The target was the DNA-binding protein H-NS-like C-terminal domain-containing protein from Bradyrhizobium.

Target sequence: MMKQLNFETFPIDELWAIHEQVGNLLAEKMTAERNKIEDRLKQLRGDSIERRHYSRIPPKYRNPANRYQTWSGRGRTPLWIKRLRMEGKSMEDLRIPEPA

Starting minibinder sequence: SSSSPAARARALRAPFLSFVAERFEEIMEVAEENDDDDDADEVEELLLQLPRLTESFLKIFEAHISIAEIIERRLSSS

Predicted complex (target, then binder):
């Protein structure tokens, strides 16, 4: 039974003012955080594109939910594999059939 | 100027949740395209920040909606 801000006791004029201020603050913070995250992702995509141009190793694993998500088996394990492993999938469930 | 405060408060929540979901999918796509350890650490940092951001905003949305619901209850009880 923690003491919280009890808005039930506030005059209605104050409730209207707080409601509008919080709504405006939310909109401004959402825009600021959206810009920060999109900027970081844009930088990551730029670096990723340059490195993918250099790497041409054939894939060994594929995400059954998205045919275009693959992994060569080299380097760090992708997050989509880690998530599927946590959901109970095995590495053999994800393996692309051997080409030879 | 004439929309209810609860309707306005609830209207902000869905766009935020869509933004978070879209960003999460984009981070996962970048992680899958990226075999380099340097970028993997930055991707993990973003994945940690996104849930924290979401929790913070959800608490504010809850307060915002709660205030709106109290206003509407007072107006409807007269």
């Amino acid at each position: 039974m923690m003491k919280q801000l009890n808005f039930e006791t506030f005059p209605i004029d104050e409730l209207w003012a707080i409601h509008e201020q919080v709504g405006n603050l939310l909109a401004e913070k959402m825009t600021a955080e959206r810009n920060k995250i999109e900027d970081r992702l844009k930088q990551l995509r730029g670096d990723s594109i340059e490195r993918r141009h250099y790497s041409r190793i054939p894939p060994k694993y594929r995400n059954p939910a998205n045919r275009y998500q693959t992994w060569s088996g080299r380097g760090r394990t992708p997050l989509w594999i880690k998530r599927l492993r946590m959901e109970g999938k095995s590495m053999e469930d994800l393996r692309i059939p051997e080409p030879a | 100027s004439s929309s209810s405060p609860a309707a306005r408060a609830r209207a902000l929540r869905a766009p935020f949740l869509s933004f978070v979901a879209e960003r999460f999918e984009e981070i996962m796509e970048v992680a899958e395209e990226n075999d380099d350890d340097d970028d993997a650490d930055e991707v993990e940092e973003l994945l940690l920040q996104l849930p924290r951001l979401t929790e913070s905003f959800l608490k504010i949305f809850e307060a915002h909606i709660s205030i709106a619901e109290i206003i509407e209850r007072r107006l409807s009880s007269s």

All structures and binding effects here were computed rather than measured, and may be mistaken.

The first variant carried Q49Y, in the binder's second helix, where Gln49 only grazed target Arg40. For binding the target, the edit was predicted to be beneficial. Tyr49 hydrogen-bonded to target Glu33 and lay against Ile37, probably because tyrosine offers both a ring for a hydrophobic neighbour and a hydroxyl for a carboxylate. This variant became the parent.

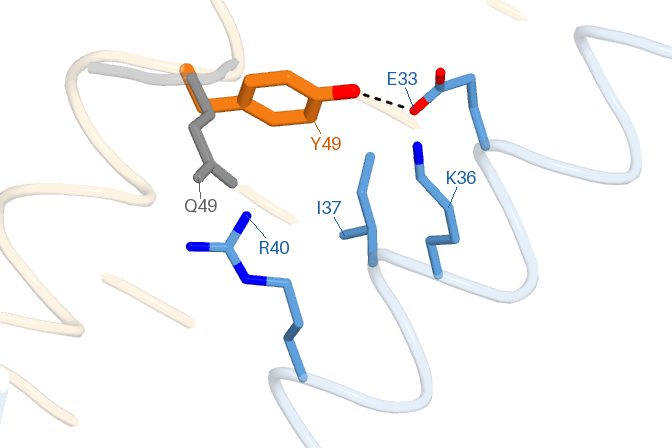
Q49Y, with the old side chain in gray, the new in orange, and target Glu33, Lys36, Ile37 and Arg40 in blue. The close-ups each come from a single predicted structure, whose polar contacts are dashed; the description keeps to bonds found in a majority of the models.

Y49F/R74I changed that tyrosine along with binder Arg74, which touched target Ile12 and hydrogen-bonded to the backbone of Glu8 and Phe10. Under these edits, predicted affinity went down. Both replacements kept their hydrophobic contacts but lost the hydrogen bonds, a likely cost that could not be assigned to either edit alone.

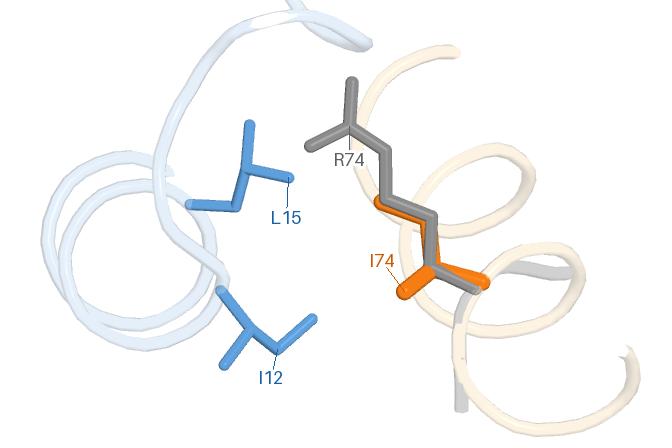
R74I beside target Ile12 and Leu15.

E26Q altered a first-helix glutamate that rested on target Leu41 and paired with Arg45. In this variant, the binder's modelled hold was essentially unchanged. Gln26 kept the Leu41 contact, suggesting that the salt bridge added little. The parent stayed as it was.

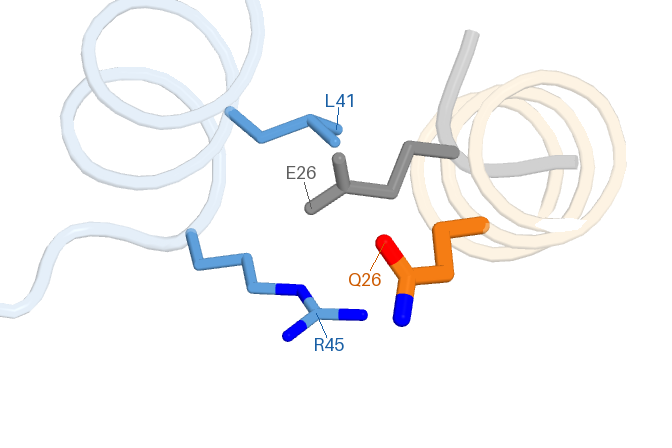
E26Q with target Leu41 and Arg45.

In E33D/E45N, binder Glu33 had brushed target Arg52, and binder Glu45 had formed a salt bridge with target Arg40. The variant's predicted binding was preserved. Asp33 had no stable partner, Asn45 scarcely reached Arg40, and binder Glu29 lost its bridge to target Arg45. Such ion pairs may gain little over contact with water. Neither edit was kept.

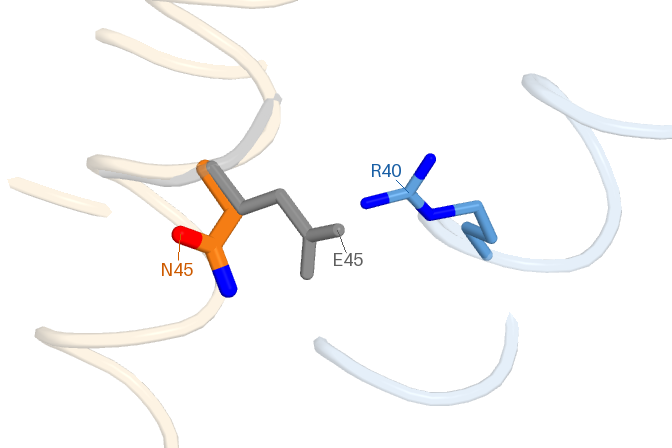
E45N near target Arg40.

E29Q/D36Y replaced binder Glu29, paired with target Arg45, and the binder's loop residue Asp36, paired with target Arg51. Were these edits adopted, the target would be expected to be held about equally tightly. Neither new residue made a lasting contact and the binder shifted, so both acids appeared dispensable. The parent was retained.

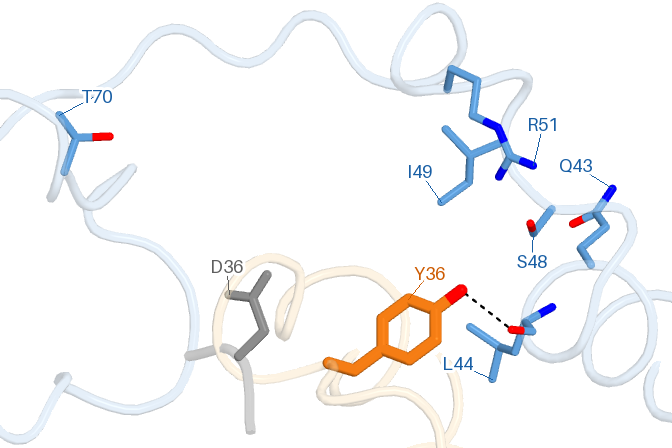
D36Y with target residues including Leu44, Ser48 and Arg51.

D39V removed an aspartate early in the second helix that touched target Leu44 and bridged to Arg51, but sat near the like-charged Asp47. As far as computed binding went, it was neutral and was not kept. Val39 retained only the Leu44 contact; relief from repulsion may have offset the lost bridge.

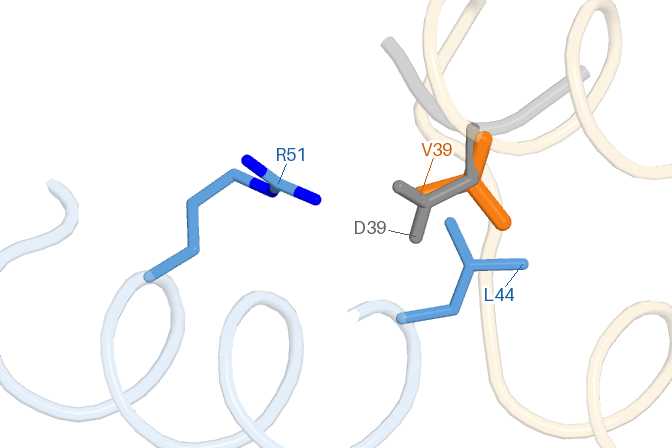
D39V with target Leu44 and Arg51.

L53I changed a second-helix leucine lying against target Glu33. Under this edit, predicted affinity held steady. Ile53 made the same contact, so the branching of the side chain seemed unimportant, and the parent kept leucine.

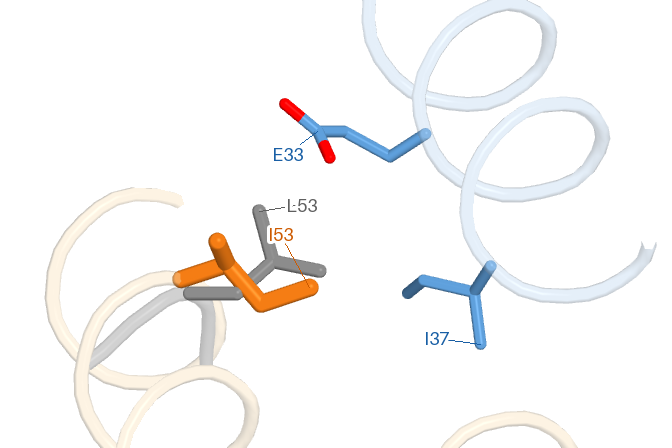
L53I beside target Glu33 and Ile37.

E42K/L50I reversed the charge of binder Glu42, which paired with target Arg40 and touched Leu44 and Arg76, and reshaped binder Leu50, which lay on target Ile37. The modelled hold on the target was about the same. Lys42 still reached Leu44 and Ile50 still met Ile37, while salt bridges to target Arg40 and Arg51 were lost. Charge pairing again looked secondary, and neither edit went forward.

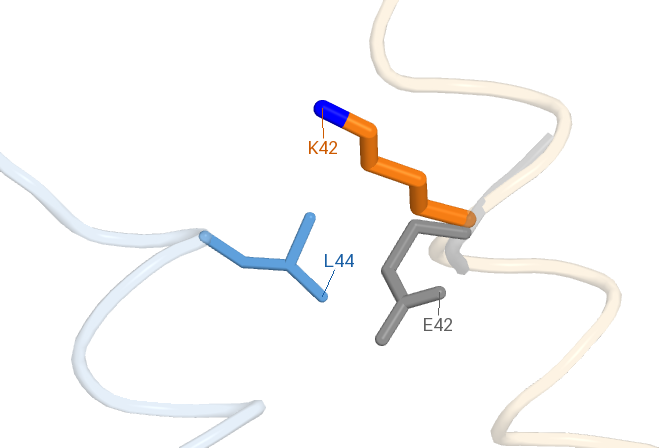
E42K next to target Leu44.

N34Q/I67Y combined an edit at binder Asn34, a loop residue skimming target Arg51, with one at binder Ile67, which nestled among target Phe7, Leu15 and His19. Predicted binding was greatly diminished, and the variant was dropped. Gln34 made no stable contact, Tyr67 kept only Phe7, and binder His64 lost its contact with target Gly23 and its hydrogen bond to the His19 backbone. The tyrosine was plausibly too bulky for this site, though it was not tested alone.

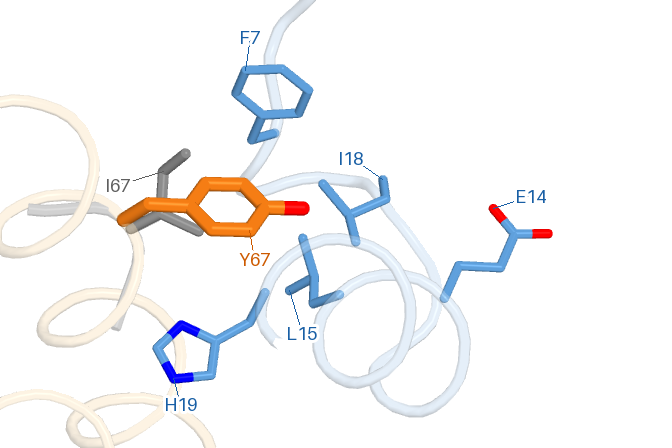
I67Y among target Phe7, Glu14, Leu15, Ile18 and His19.

I60V shortened a second-helix side chain resting on target Leu26. With it, the target was predicted to be held about as tightly. Val60 still reached Leu26, apparently without needing the extra methyl group. The parent kept isoleucine.

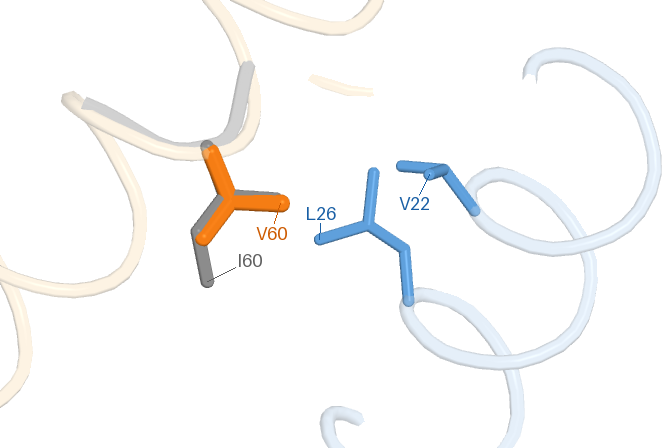
I60V with target Val22 and Leu26.

In D41E/A68G, binder Asp41 had touched target Leu79 and hydrogen-bonded to the Trp80 backbone, while binder Ala68 had lightly met target His19. For target binding, the pair was computed to be beneficial. Glu41 had no steady partner and Gly68 still only grazed His19. However, binder Pro5 now lay against His19 and hydrogen-bonded to it through its backbone, and binder Leu12 reached target Leu26. Removing the alanine methyl may have let the first helix settle closer, but neither edit was isolated. Both joined Q49Y in the parent.

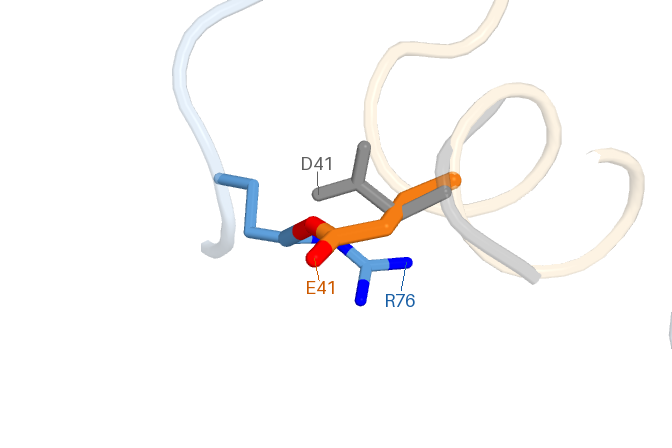
D41E near target Arg76.

R74K returned to the binder arginine that contacted target Ile12 and the backbone of Glu8 and Phe10. Under this edit, computed affinity stayed level. Lys74 kept the Glu8 hydrogen bond and touched target Ile12 and Leu15, suggesting that another long hydrogen-bond donor could serve. Arginine remained in the parent.

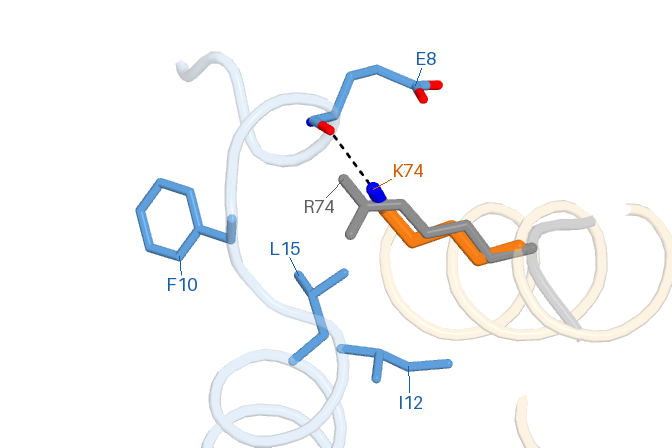
R74K with target Glu8, Phe10, Ile12 and Leu15.

D36S changed the binder's loop aspartate, which had no stable target contact in this parent. The variant's predicted hold was effectively unchanged. Ser36 touched and hydrogen-bonded to target Arg51, perhaps too exposed a contact to matter, and was not carried forward.

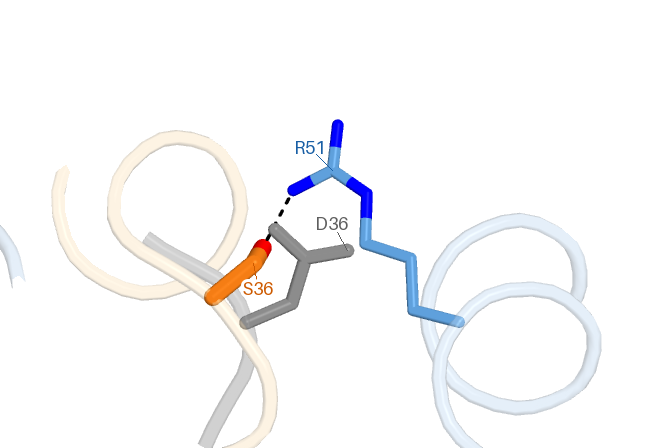
D36S beside target Arg51.

I60V was then tried on the current parent, where binder Ile60 still lay on target Leu26. Modelled binding was again preserved. Valine made the same contact, consistent with either size fitting, and the parent stood.

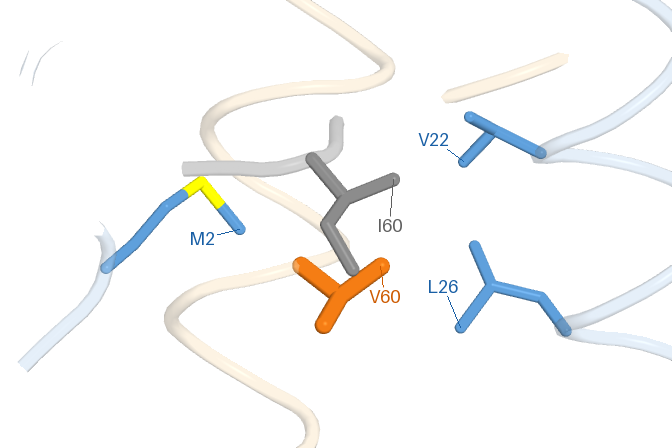
I60V with target Met2, Val22 and Leu26.

A63G/I71F replaced binder Ala63, which had no lasting target contact, and binder Ile71, which sat among target Ile12, Leu15, Trp16 and His19. If adopted, the pair would be expected to leave the target held far more weakly. Gly63 remained out of contact, Phe71 kept only Leu15 and Trp16, and binder Leu12 and His64 came away from target Leu26. The ring may have wedged the helices apart, or the glycine may have destabilized its helix. Both edits were discarded.

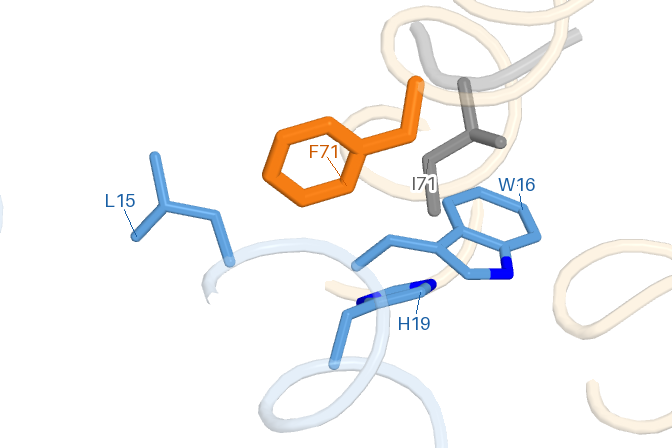
I71F against target Leu15, Trp16 and His19.

D37E lengthened an aspartate at the start of the second helix that had no steady target partner. In terms of predicted binding, it was neutral. Glu37 only brushed target Trp80, presumably too lightly to count, and was not retained.

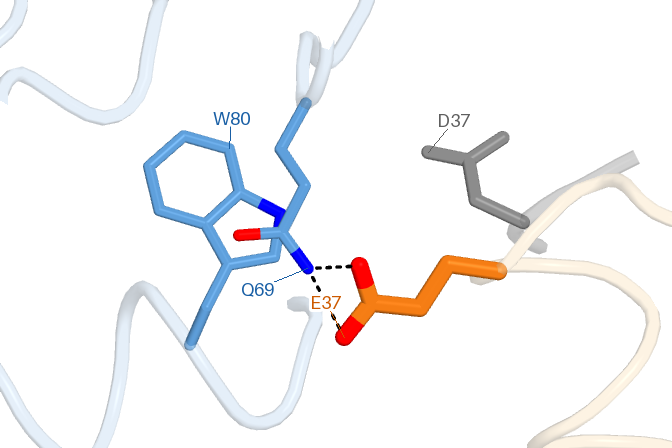
D37E near target Gln69 and Trp80.

P5R replaced the binder proline that lay on target Trp16 and His19 and hydrogen-bonded to the latter through its backbone. Under this edit, predicted affinity fell. Arg5 touched both residues but lost the hydrogen bond, the binder shifted, and its Leu12 left target Leu26. The compact, rigid proline probably helped seat this end of the helix, and it stayed.

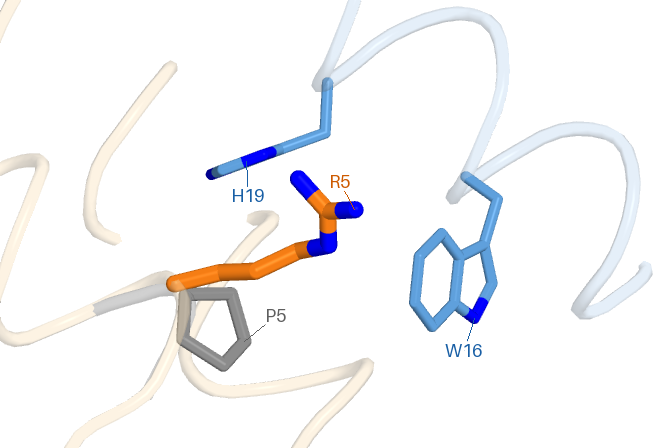
P5R beside target Trp16 and His19.

I27V trimmed a first-helix isoleucine in contact with target Leu41. In this variant, the binder's modelled hold was stronger. Val27 still met Leu41, while binder Leu12 gained target Met30 and binder Phe16 gained target Glu33. Binder Arg23 no longer sat close to the like-charged target Arg34, although binder Tyr49 slipped off target Ile37. The smaller side chain may have let the helix lie more comfortably along the target, and the edit was kept.

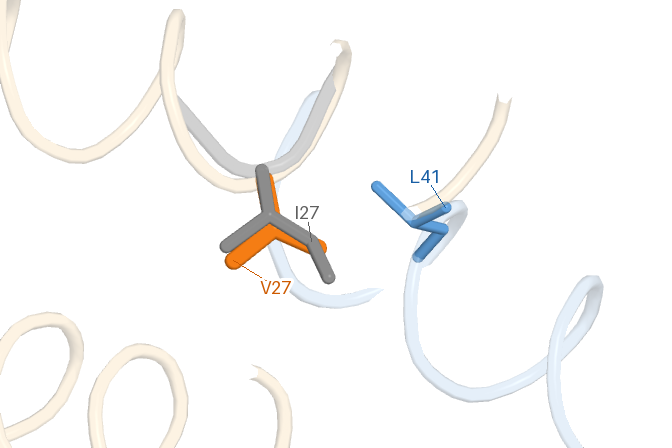
I27V against target Leu41.

The best design overall carried I27V/D41E/Q49Y/A68G. It was predicted to bind far better than the starting design, with a confidently modelled interface.

Final sequence: SSSSPAARARALRAPFLSFVAERFEEVMEVAEENDDDDDAEEVEELLLYLPRLTESFLKIFEAHISIGEIIERRLSSS

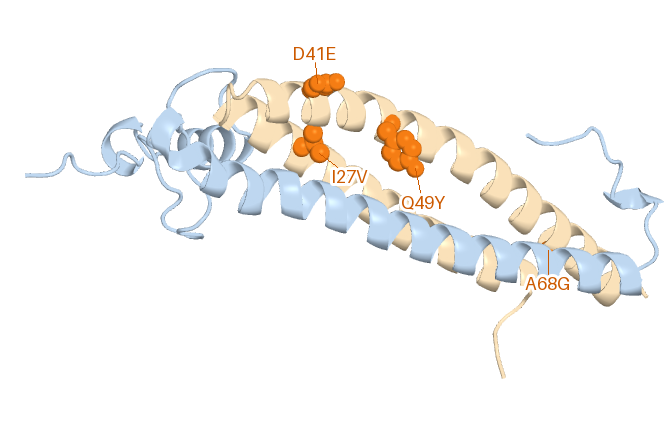
The final complex, with the target in pale blue, the binder in pale orange and the side chains that differ from the start as orange spheres.

The predictions favored close hydrophobic packing along the target's N-terminal helical stretch. Around target Phe7, Ile12, Leu15, Trp16 and His19, that meant isoleucines at binder positions 67 and 71, proline at 5, His64 hydrogen-bonding to target His19, and arginine or lysine at 74 reaching the target backbone. Further along, binder Phe16, Phe19, Phe57 and Phe61, none of them varied, covered the target from Leu26 to Glu38. Tyrosine was favored at binder position 49, bonding to target Glu33 and Lys36, as was valine at 27 against target Leu41, while binder positions 53 and 60 tolerated similar aliphatic residues. Binder Gly68 and Glu41 were supported only as a pair.

The predictions disfavored arginine at binder position 5, the variants with aromatic rings at 67 or 71, and removing the hydrogen bonds at 49 and 74 together. Reworking the binder's acidic residues opposite target Arg40, Arg45 and Arg51 made little predicted difference.